Scientist: The binder covers a surface where a helix, carrying both hydrophobic and charged side chains, lies beside strands and loops. The target is a nucleotidyltransferase domain-containing protein from Azospirillaceae, and the binder is a 94-residue minibinder.

Target sequence: MLRPMDARIRPILDELKAGLVELYGDRLDRVILYGSQARGDARPDSDIDVLVVLRGAFDRAAEQRQLARLAVPIELRDRVIISPVLRTVDEIDQHHPFYRNVLRDGMRL

Starting binder: EDKTYSVKIIVKDGNKITMFPVKDPDKDVKFKAEKDADVKVDGDNLTIDGVTLKDDDGEPVILDNLKDKNGNAAVAFFASIKESDLKKLGIKIQ

Modelled complex:
């Protein structure tokens, strides 16, 4: 853990997490960094993959707009790609390979 | 059946697009495209080189007044695109 994450993306993750907490408040269950950034084998052009888990139902289009208002300015400023997956707690199926791997190997922010 | 994909499109300087799929754990789709294109916005419609795109719900998701680190204007869109339309744009799906 101490060495896998690119130090360049730590401030980006901190800003993203703080924005998500402000945006969702008590609805935010957890944010998990996964993929190459979490494994420590990211290339310079690798995405920043995050799973955003919310409590309760959400309007997909509205939440995409809100998330975009937070994420895209960071992407443009820092020349990174942030690839969020939005799910509710009830949608997390531990038997699905994606969720199993993210929950096992990801880095909770 | 003509598959559809949810995409994020970033347009810089009015004609430089970057398009890539919105991540979906149920669809393992990989592509990324960068190209110069003729980009037009007409109400609810985003048109790229004559291919018209719409949001999944038929309503455009437009985020404007963005700037990159150099101060260049940028606009972001979220849209659905058919596989046949990706081919018209010269974009190959993995």
């Amino acid at each position: 853990m101490l060495r896998p994450m690119d130090a360049r993306i730590r401030p980006i993750l901190d800003e993203l997490k703080a924005g998500l907490v402000e945006l969702y408040g008590d609805r935010l269950d957890r944010v998990i960094l996964y993929g190459s950034q979490a494994r420590g084998d990211a290339r310079p052009d690798s995405d920043i993959d995050v799973l955003v888990v919310l409590r309760g139902a959400f309007d997909r289009a509205a939440e995409q707009r809100q998330l975009a208002r937070l994420a895209v300015p960071i992407e443009l400023r820092d020349r990174v790609i942030i690839s969020p997956v939005l799910r509710t707690v009830d949608e997390i199926d531990q038997h699905h390979p994606f969720y199993r791997n993210v929950l096992r190997d990801g880095m909770r922010l | 059946e003509d598959k559809t994909y949810s995409v994020k499109i970033i347009v810089k300087d009015g004609n430089k697009i970057t398009m890539f799929p919105v991540k979906d754990p149920d669809k393992d789709v990989k592509f990324k495209a960068e190209k110069d294109a003729d980009v037009k916005v007409d109400g609810d419609n985003l048109t790229i080189d004559g291919v018209t795109l719409k949001d999944d719900d038929g309503e455009p998701v437009i985020l404007d007044n963005l700037k990159d680190k150099n101060g260049n204007a940028a606009v972001a869109f979220f849209a659905s695109i058919k596989e046949s339309d990706l081919k018209k744009l010269g974009i190959k799906i993995q």

How do they meet?

Colleague: The binder's Val61, Leu63, Ala76 and Phe78 lie along that helix, while its Lys8 and Lys23 form salt bridges with target Glu75 and Asp49. Every structure and binding effect here is computed, not measured. Each trial mutates the template, meaning the best design so far, and is compared with it.

Scientist: What do K8Y and L66F do together?

Colleague: The pair ranks about level with the template, which stays. In the binder's first strand, Tyr8 trades lysine's bonds to target Glu75 and Ile82 for contacts with Gln64 and Ala68. Loop residue Phe66 reaches beyond target Leu76 to Val72 and Pro73, but binder Leu63 and Phe78 lose some helix packing. Gains and losses may cancel.

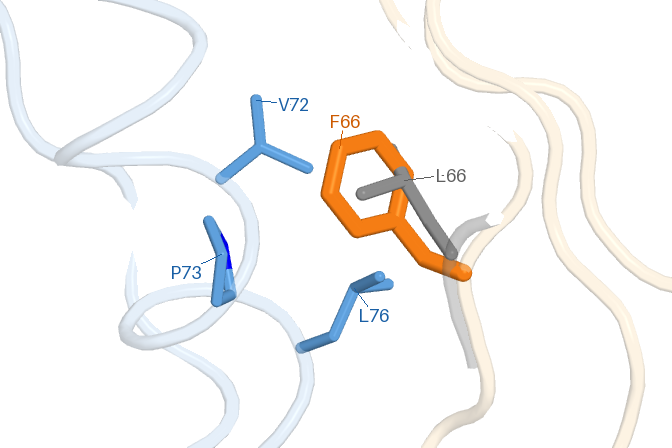
L66F beside target Val72, Pro73 and Leu76, with the old side chain gray, the new one orange and target residues blue. Here and below, any dashes link polar atoms that lie close in one sampled model; the text counts only contacts that most of the models share.

Scientist: How about K32E, D57E and D68F?

Colleague: That design ranks far worse. The original loop residues graze target Ile81 and Ala61 and rest on Leu76, respectively. The variant has no reliable placement on the target, so contacts cannot assign the blame.

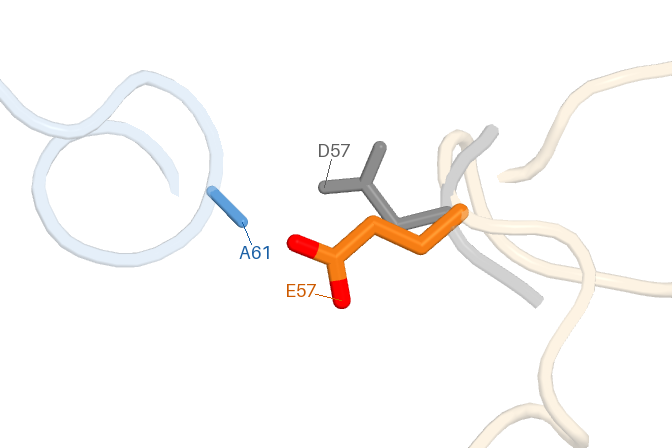
D57E near target Ala61, with the variant overlaid on the template's pose.

Scientist: And D68N alone?

Colleague: It is expected to reduce affinity sharply. Binder Asp68 lies against target Leu76, and with asparagine the pose becomes uncertain. The two side chains are similar in size, so the charge may matter, perhaps for the loop's shape.

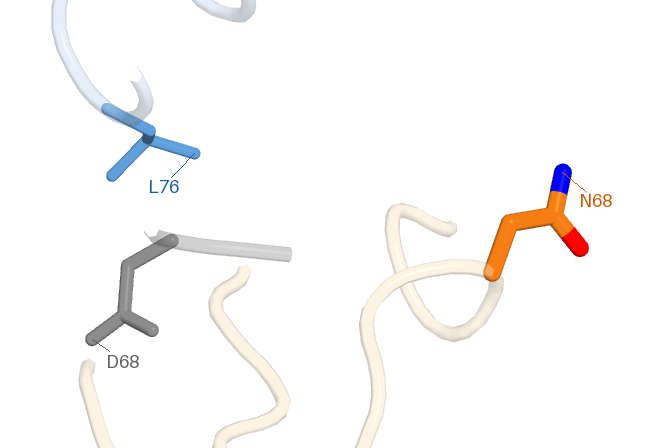
D68N near target Leu76, with the variant superimposed on the template's pose.

Scientist: What comes of D57L with L66W?

Colleague: This is expected to be a stronger binder, and it becomes the template. Where aspartate only brushes target Ala61, binder Leu57 nestles against Ala61, Gln64 and Arg65 and adds a backbone hydrogen bond to Arg65. Leucine plausibly suits alanine and the carbon stems of those polar side chains. Binder Trp66 keeps the contact with target Leu76. Neither mutation can take sole credit.

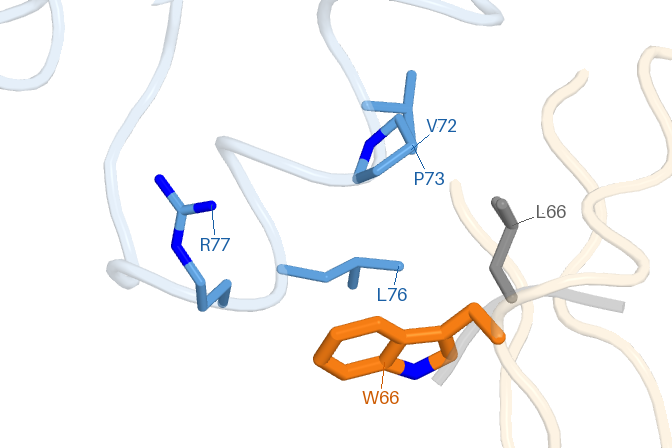
L66W with target Val72, Pro73, Leu76 and Arg77.

Scientist: What about D26H, A74M and A76F?

Colleague: Together they underperform badly in silico. In the template, loop residue Asp26 hydrogen-bonds to target His96, and the two strand alanines skim target Leu76 and Val72. The variant cannot be placed with confidence. Crowding by the larger side chains is one possible cause.

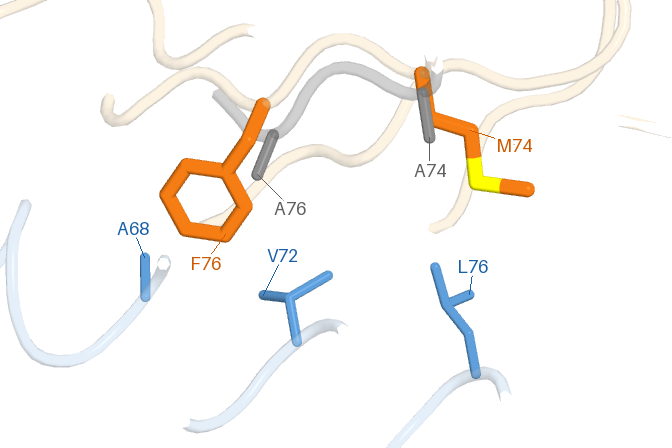
A76F and A74M with target Ala68, Val72 and Leu76.

Scientist: How does S6D fare?

Colleague: It ranks worse. Neither serine nor aspartate at this strand position holds a lasting target contact, yet binder Glu59 loses its hold on target Arg65, and binder Phe78 leaves target Gln64. The effect seems indirect.

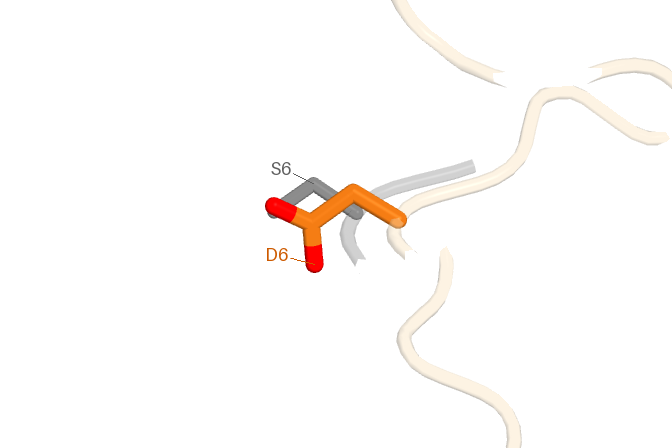
S6D, with no target residue near enough to draw.

Scientist: What does F20Y do?

Colleague: It is expected to enhance affinity and is carried forward. The ring, in the binder's second strand, still rests on target Ile81, and the added hydroxyl hydrogen-bonds to target Glu75. The gain probably comes from adding a polar bond without sacrificing packing.

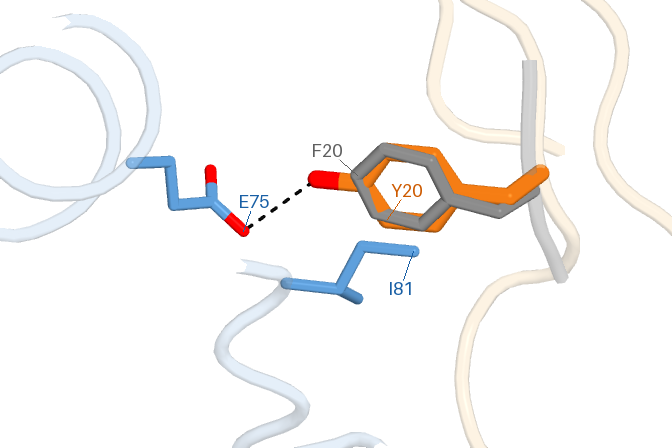
F20Y with target Glu75 and Ile81.

Scientist: And E59D?

Colleague: That mutation is expected to hurt. Binder Glu59 reaches from a loop to lie along target Arg65 and form a salt bridge, whereas aspartate hardly meets it. The charge is unchanged, so the shorter reach is the likely cost.

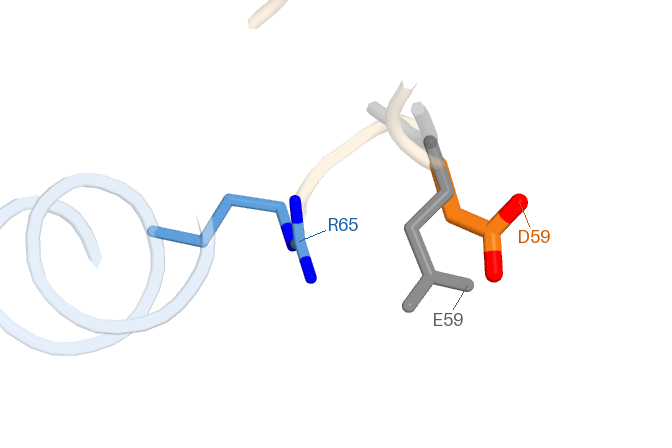
E59D beside target Arg65.

Scientist: Suppose K12S comes with A76V?

Colleague: The pair outperforms the template in silico and replaces it. Both are strand positions. Binder Val76 packs against target Val72, which alanine only skims, while binder Ser12, like the lysine, makes scant contact with target Leu76. Valine may fill a small hydrophobic gap, though its share is not isolated. The gain comes despite binder Glu59 losing its salt bridge to target Arg65.

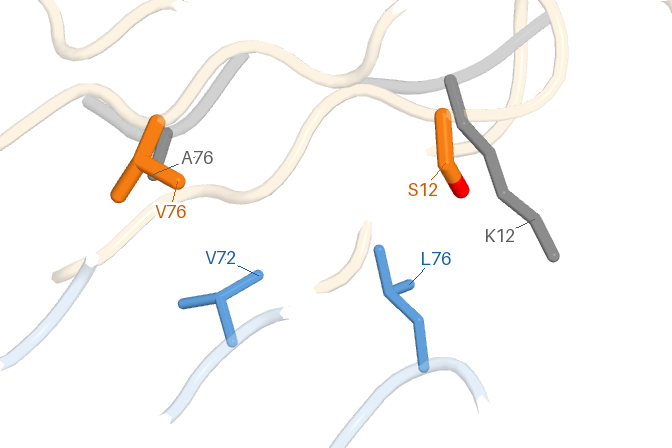
A76V and K12S with target Val72 and Leu76.

Scientist: What happens with E59K, L63V and V75Y?

Colleague: The design ranks better, so all three enter the template. Binder Lys59 keeps a backbone hydrogen bond to target Arg65 despite the charge reversal. On the binder's strands, Val63 retains target Val72 and Pro73 but releases Arg69, and position 75 has no stable target contact before or after. Binder Asn65 gains a hydrogen bond to the backbone of target Arg69, and binder Ser12 settles onto target Leu76. The combination may seat the binder more snugly.

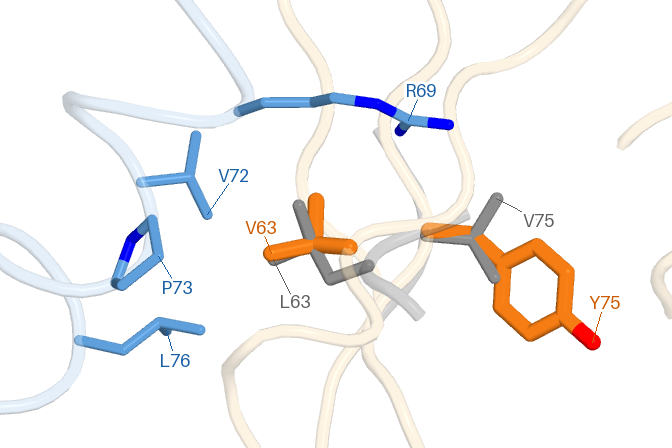
L63V and V75Y with target Arg69, Val72, Pro73 and Leu76.

Scientist: How do K32H and V61P compare?

Colleague: They are expected to give a weaker binder. Loop residue His32 stays on target Ile81 but lacks lysine's hydrogen bond to the backbone of target Asp45. Binder Pro61 keeps valine's contact with target Arg65 and loses Arg69. Proline also lacks the backbone NH used in strand pairing, so either mutation could be responsible.

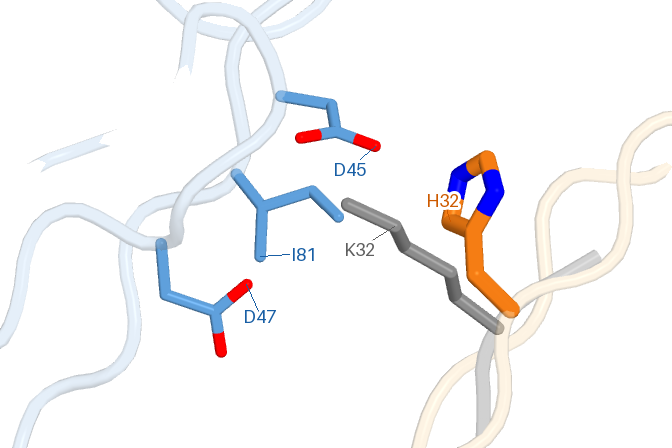
K32H with target Asp45, Asp47 and Ile81.

Scientist: And P25D with V61I?

Colleague: That pair underperforms in silico. The binder's Pro25 sits in a loop against target Val85, Arg87 and Phe98. Aspartate gains a salt bridge to Arg87 and a hydrogen bond to target Tyr99, but both it and binder Lys23 lose Val85, and binder Asp26 loses target His96. Binder Ile61 keeps valine's partners. The new polar bonds may not repay the lost fit of the loop.

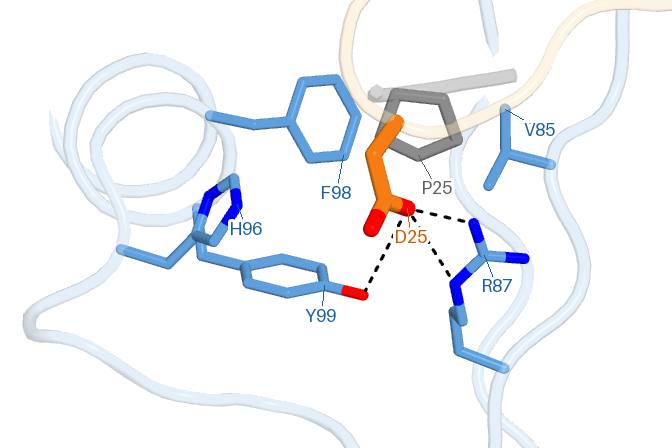
P25D with target Val85, Arg87, His96, Phe98 and Tyr99.

Scientist: What is the effect of V76M?

Colleague: It is expected to reduce affinity. Methionine still meets target Val72, but binder Phe78 comes away from target Arg65 and Ala68, even as binder Val61 picks up Ala68. The longer side chain probably displaces its neighbor, suggesting limited room here.

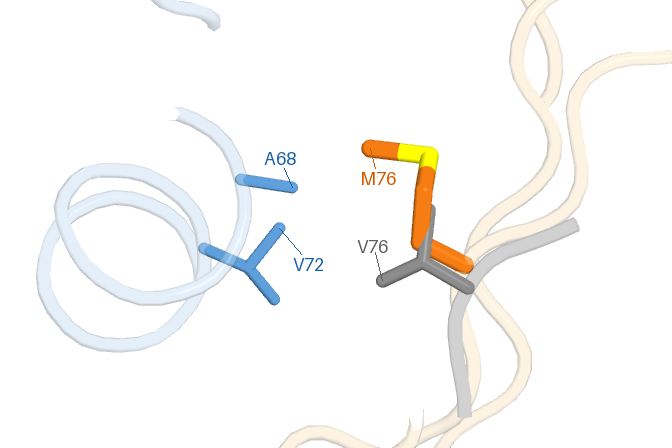
V76M with target Ala68 and Val72.

Scientist: Where do D55V and V63A land?

Colleague: They rank far worse. Valine removes the salt bridge from loop residue Asp55 to target Arg65. Binder Ala63 still touches target Val72 and Pro73, though with less side chain to bury, and binder Lys32 and Asn65 lose their hydrogen bonds to the target backbone. Lost charge pairing and looser seating may both contribute.

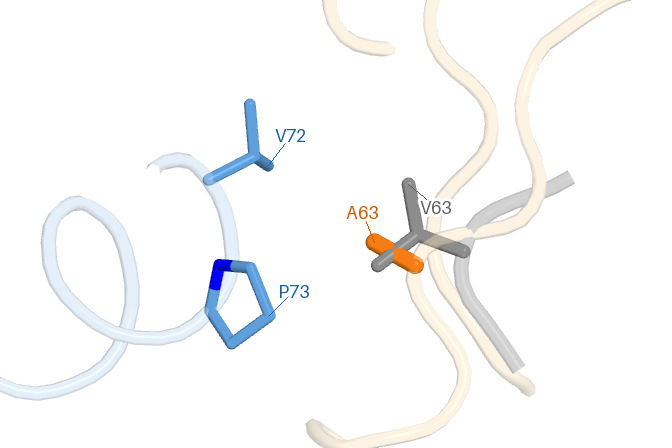
V63A with target Val72 and Pro73.

Scientist: What about V22F plus I62Q?

Colleague: This is expected to be a much weaker binder. Loop position 22 loses only a faint touch on target Gln64, and strand position 62 keeps its backbone hydrogen bond to target Arg69. The contacts do not explain so large a drop.

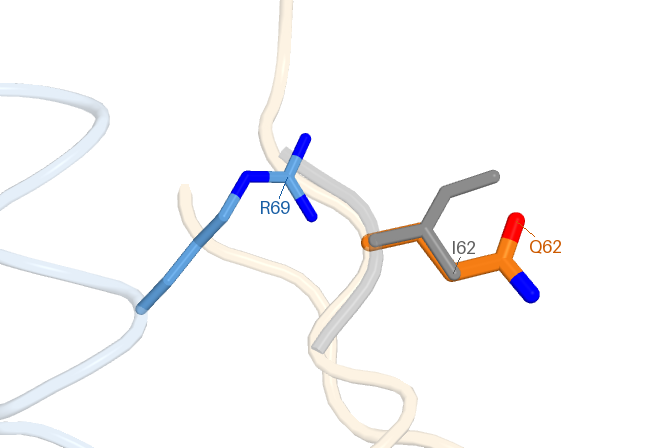
I62Q beside target Arg69.

Scientist: How does the trial with I10H, L57F and I62V turn out?

Colleague: It underperforms by a wide margin in silico. In the binder's first strand, Ile10 covers target Val72 and Leu76, while histidine gives up Leu76 and bonds to target Glu75. Binder Phe57 shifts from target Arg65 to Gln64, and binder Val62 loses the backbone bond to target Arg69. The hydrogen bonds from binder Asp26 and Lys32 also go. A polar ring may suit that hydrophobic patch poorly, but the three effects are entangled.

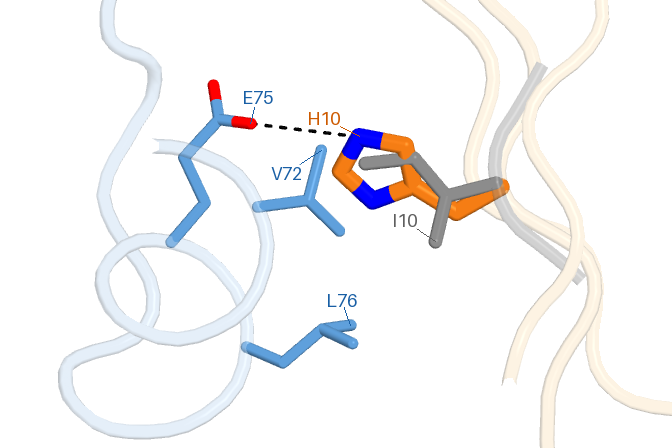
I10H with target Val72, Glu75 and Leu76.

Scientist: And Y20I with I62A?

Colleague: They are expected to hurt greatly. Binder Ile20 keeps target Ile81 but cannot hydrogen-bond to Glu75. Binder Ala62 retains its backbone bond to target Arg69, yet binder Asp55, Lys59 and Phe78 all lose contacts with target Arg65. Every design replacing binder Ile62 ranks far worse, so it may support the fold, although it never changes alone.

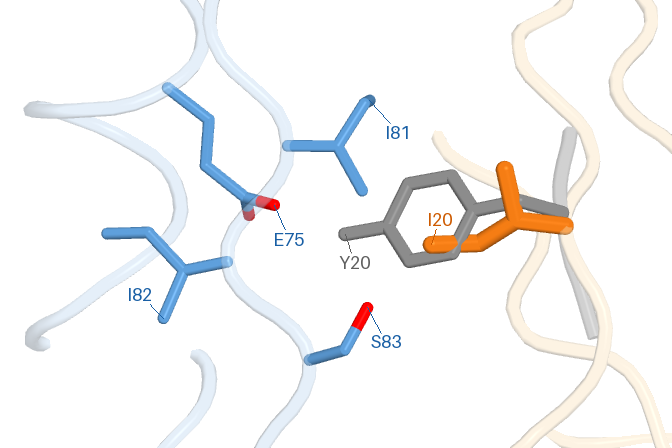
Y20I with target Glu75, Ile81, Ile82 and Ser83.

Scientist: What does K8Y do by itself?

Colleague: It ranks worse. The salt bridge to target Glu75 gives way to glancing contacts with target Gln64 and Pro84, probably a poor exchange. L66F may offset that cost in the earlier pairing, but the templates differ.

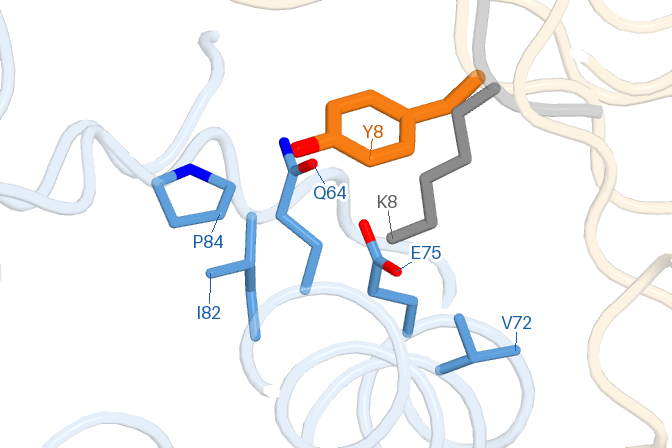
K8Y with target Gln64, Val72, Glu75, Ile82 and Pro84.

Scientist: Which design comes out best overall?

Colleague: The one carrying K12S, F20Y, D57L, E59K, L63V, L66W, V75Y and A76V. It ranks far better than the start, and its interface is predicted with confidence.

Final binder: EDKTYSVKIIVSDGNKITMYPVKDPDKDVKFKAEKDADVKVDGDNLTIDGVTLKDDLGKPVIVDNWKDKNGNAAYVFFASIKESDLKKLGIKIQ

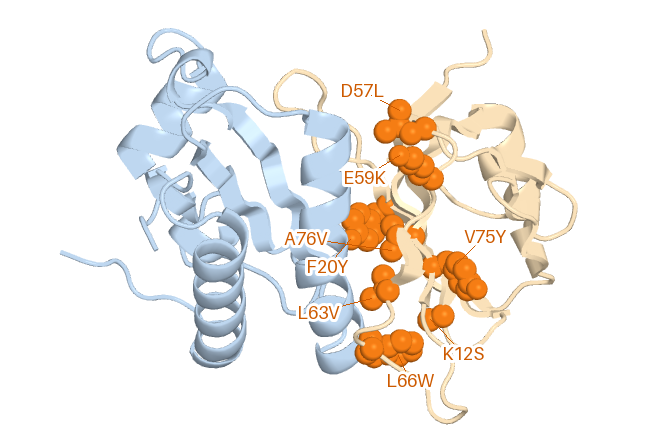
The whole final complex, with the target pale blue, the binder pale orange and side chains that differ from the start as orange spheres.

Scientist: So what does this target want from a binder?

Colleague: The predictions favor closely fitted hydrophobic cover along the target helix. Binder Ile10, Val63, Trp66 and Val76 cover the target patch of Val72, Pro73 and Leu76, while binder Leu57, Val61 and Phe78 cover the stretch from target Ala61 to Arg69. Away from the helix, binder Pro25 fits against target Val85, Arg87 and Phe98.

Around that packing, they favor matched polar partners. Target Glu75 takes a lysine at binder position 8 and a tyrosine at 20, each supported by a single mutation. Binder Asp55 and Lys23 pair with target Arg65 and Asp49, and binder Asp26, Lys32 and Asn65 supply hydrogen bonds.

They disfavor a long side chain at binder position 76, aspartate at 6 or 59, and replacing Asp68. With less certainty, because these mutations come in groups, they also argue against replacing binder Ile62, trimming position 63 to alanine, putting proline at 61, and trading packing at 10 or 25 for new polar bonds.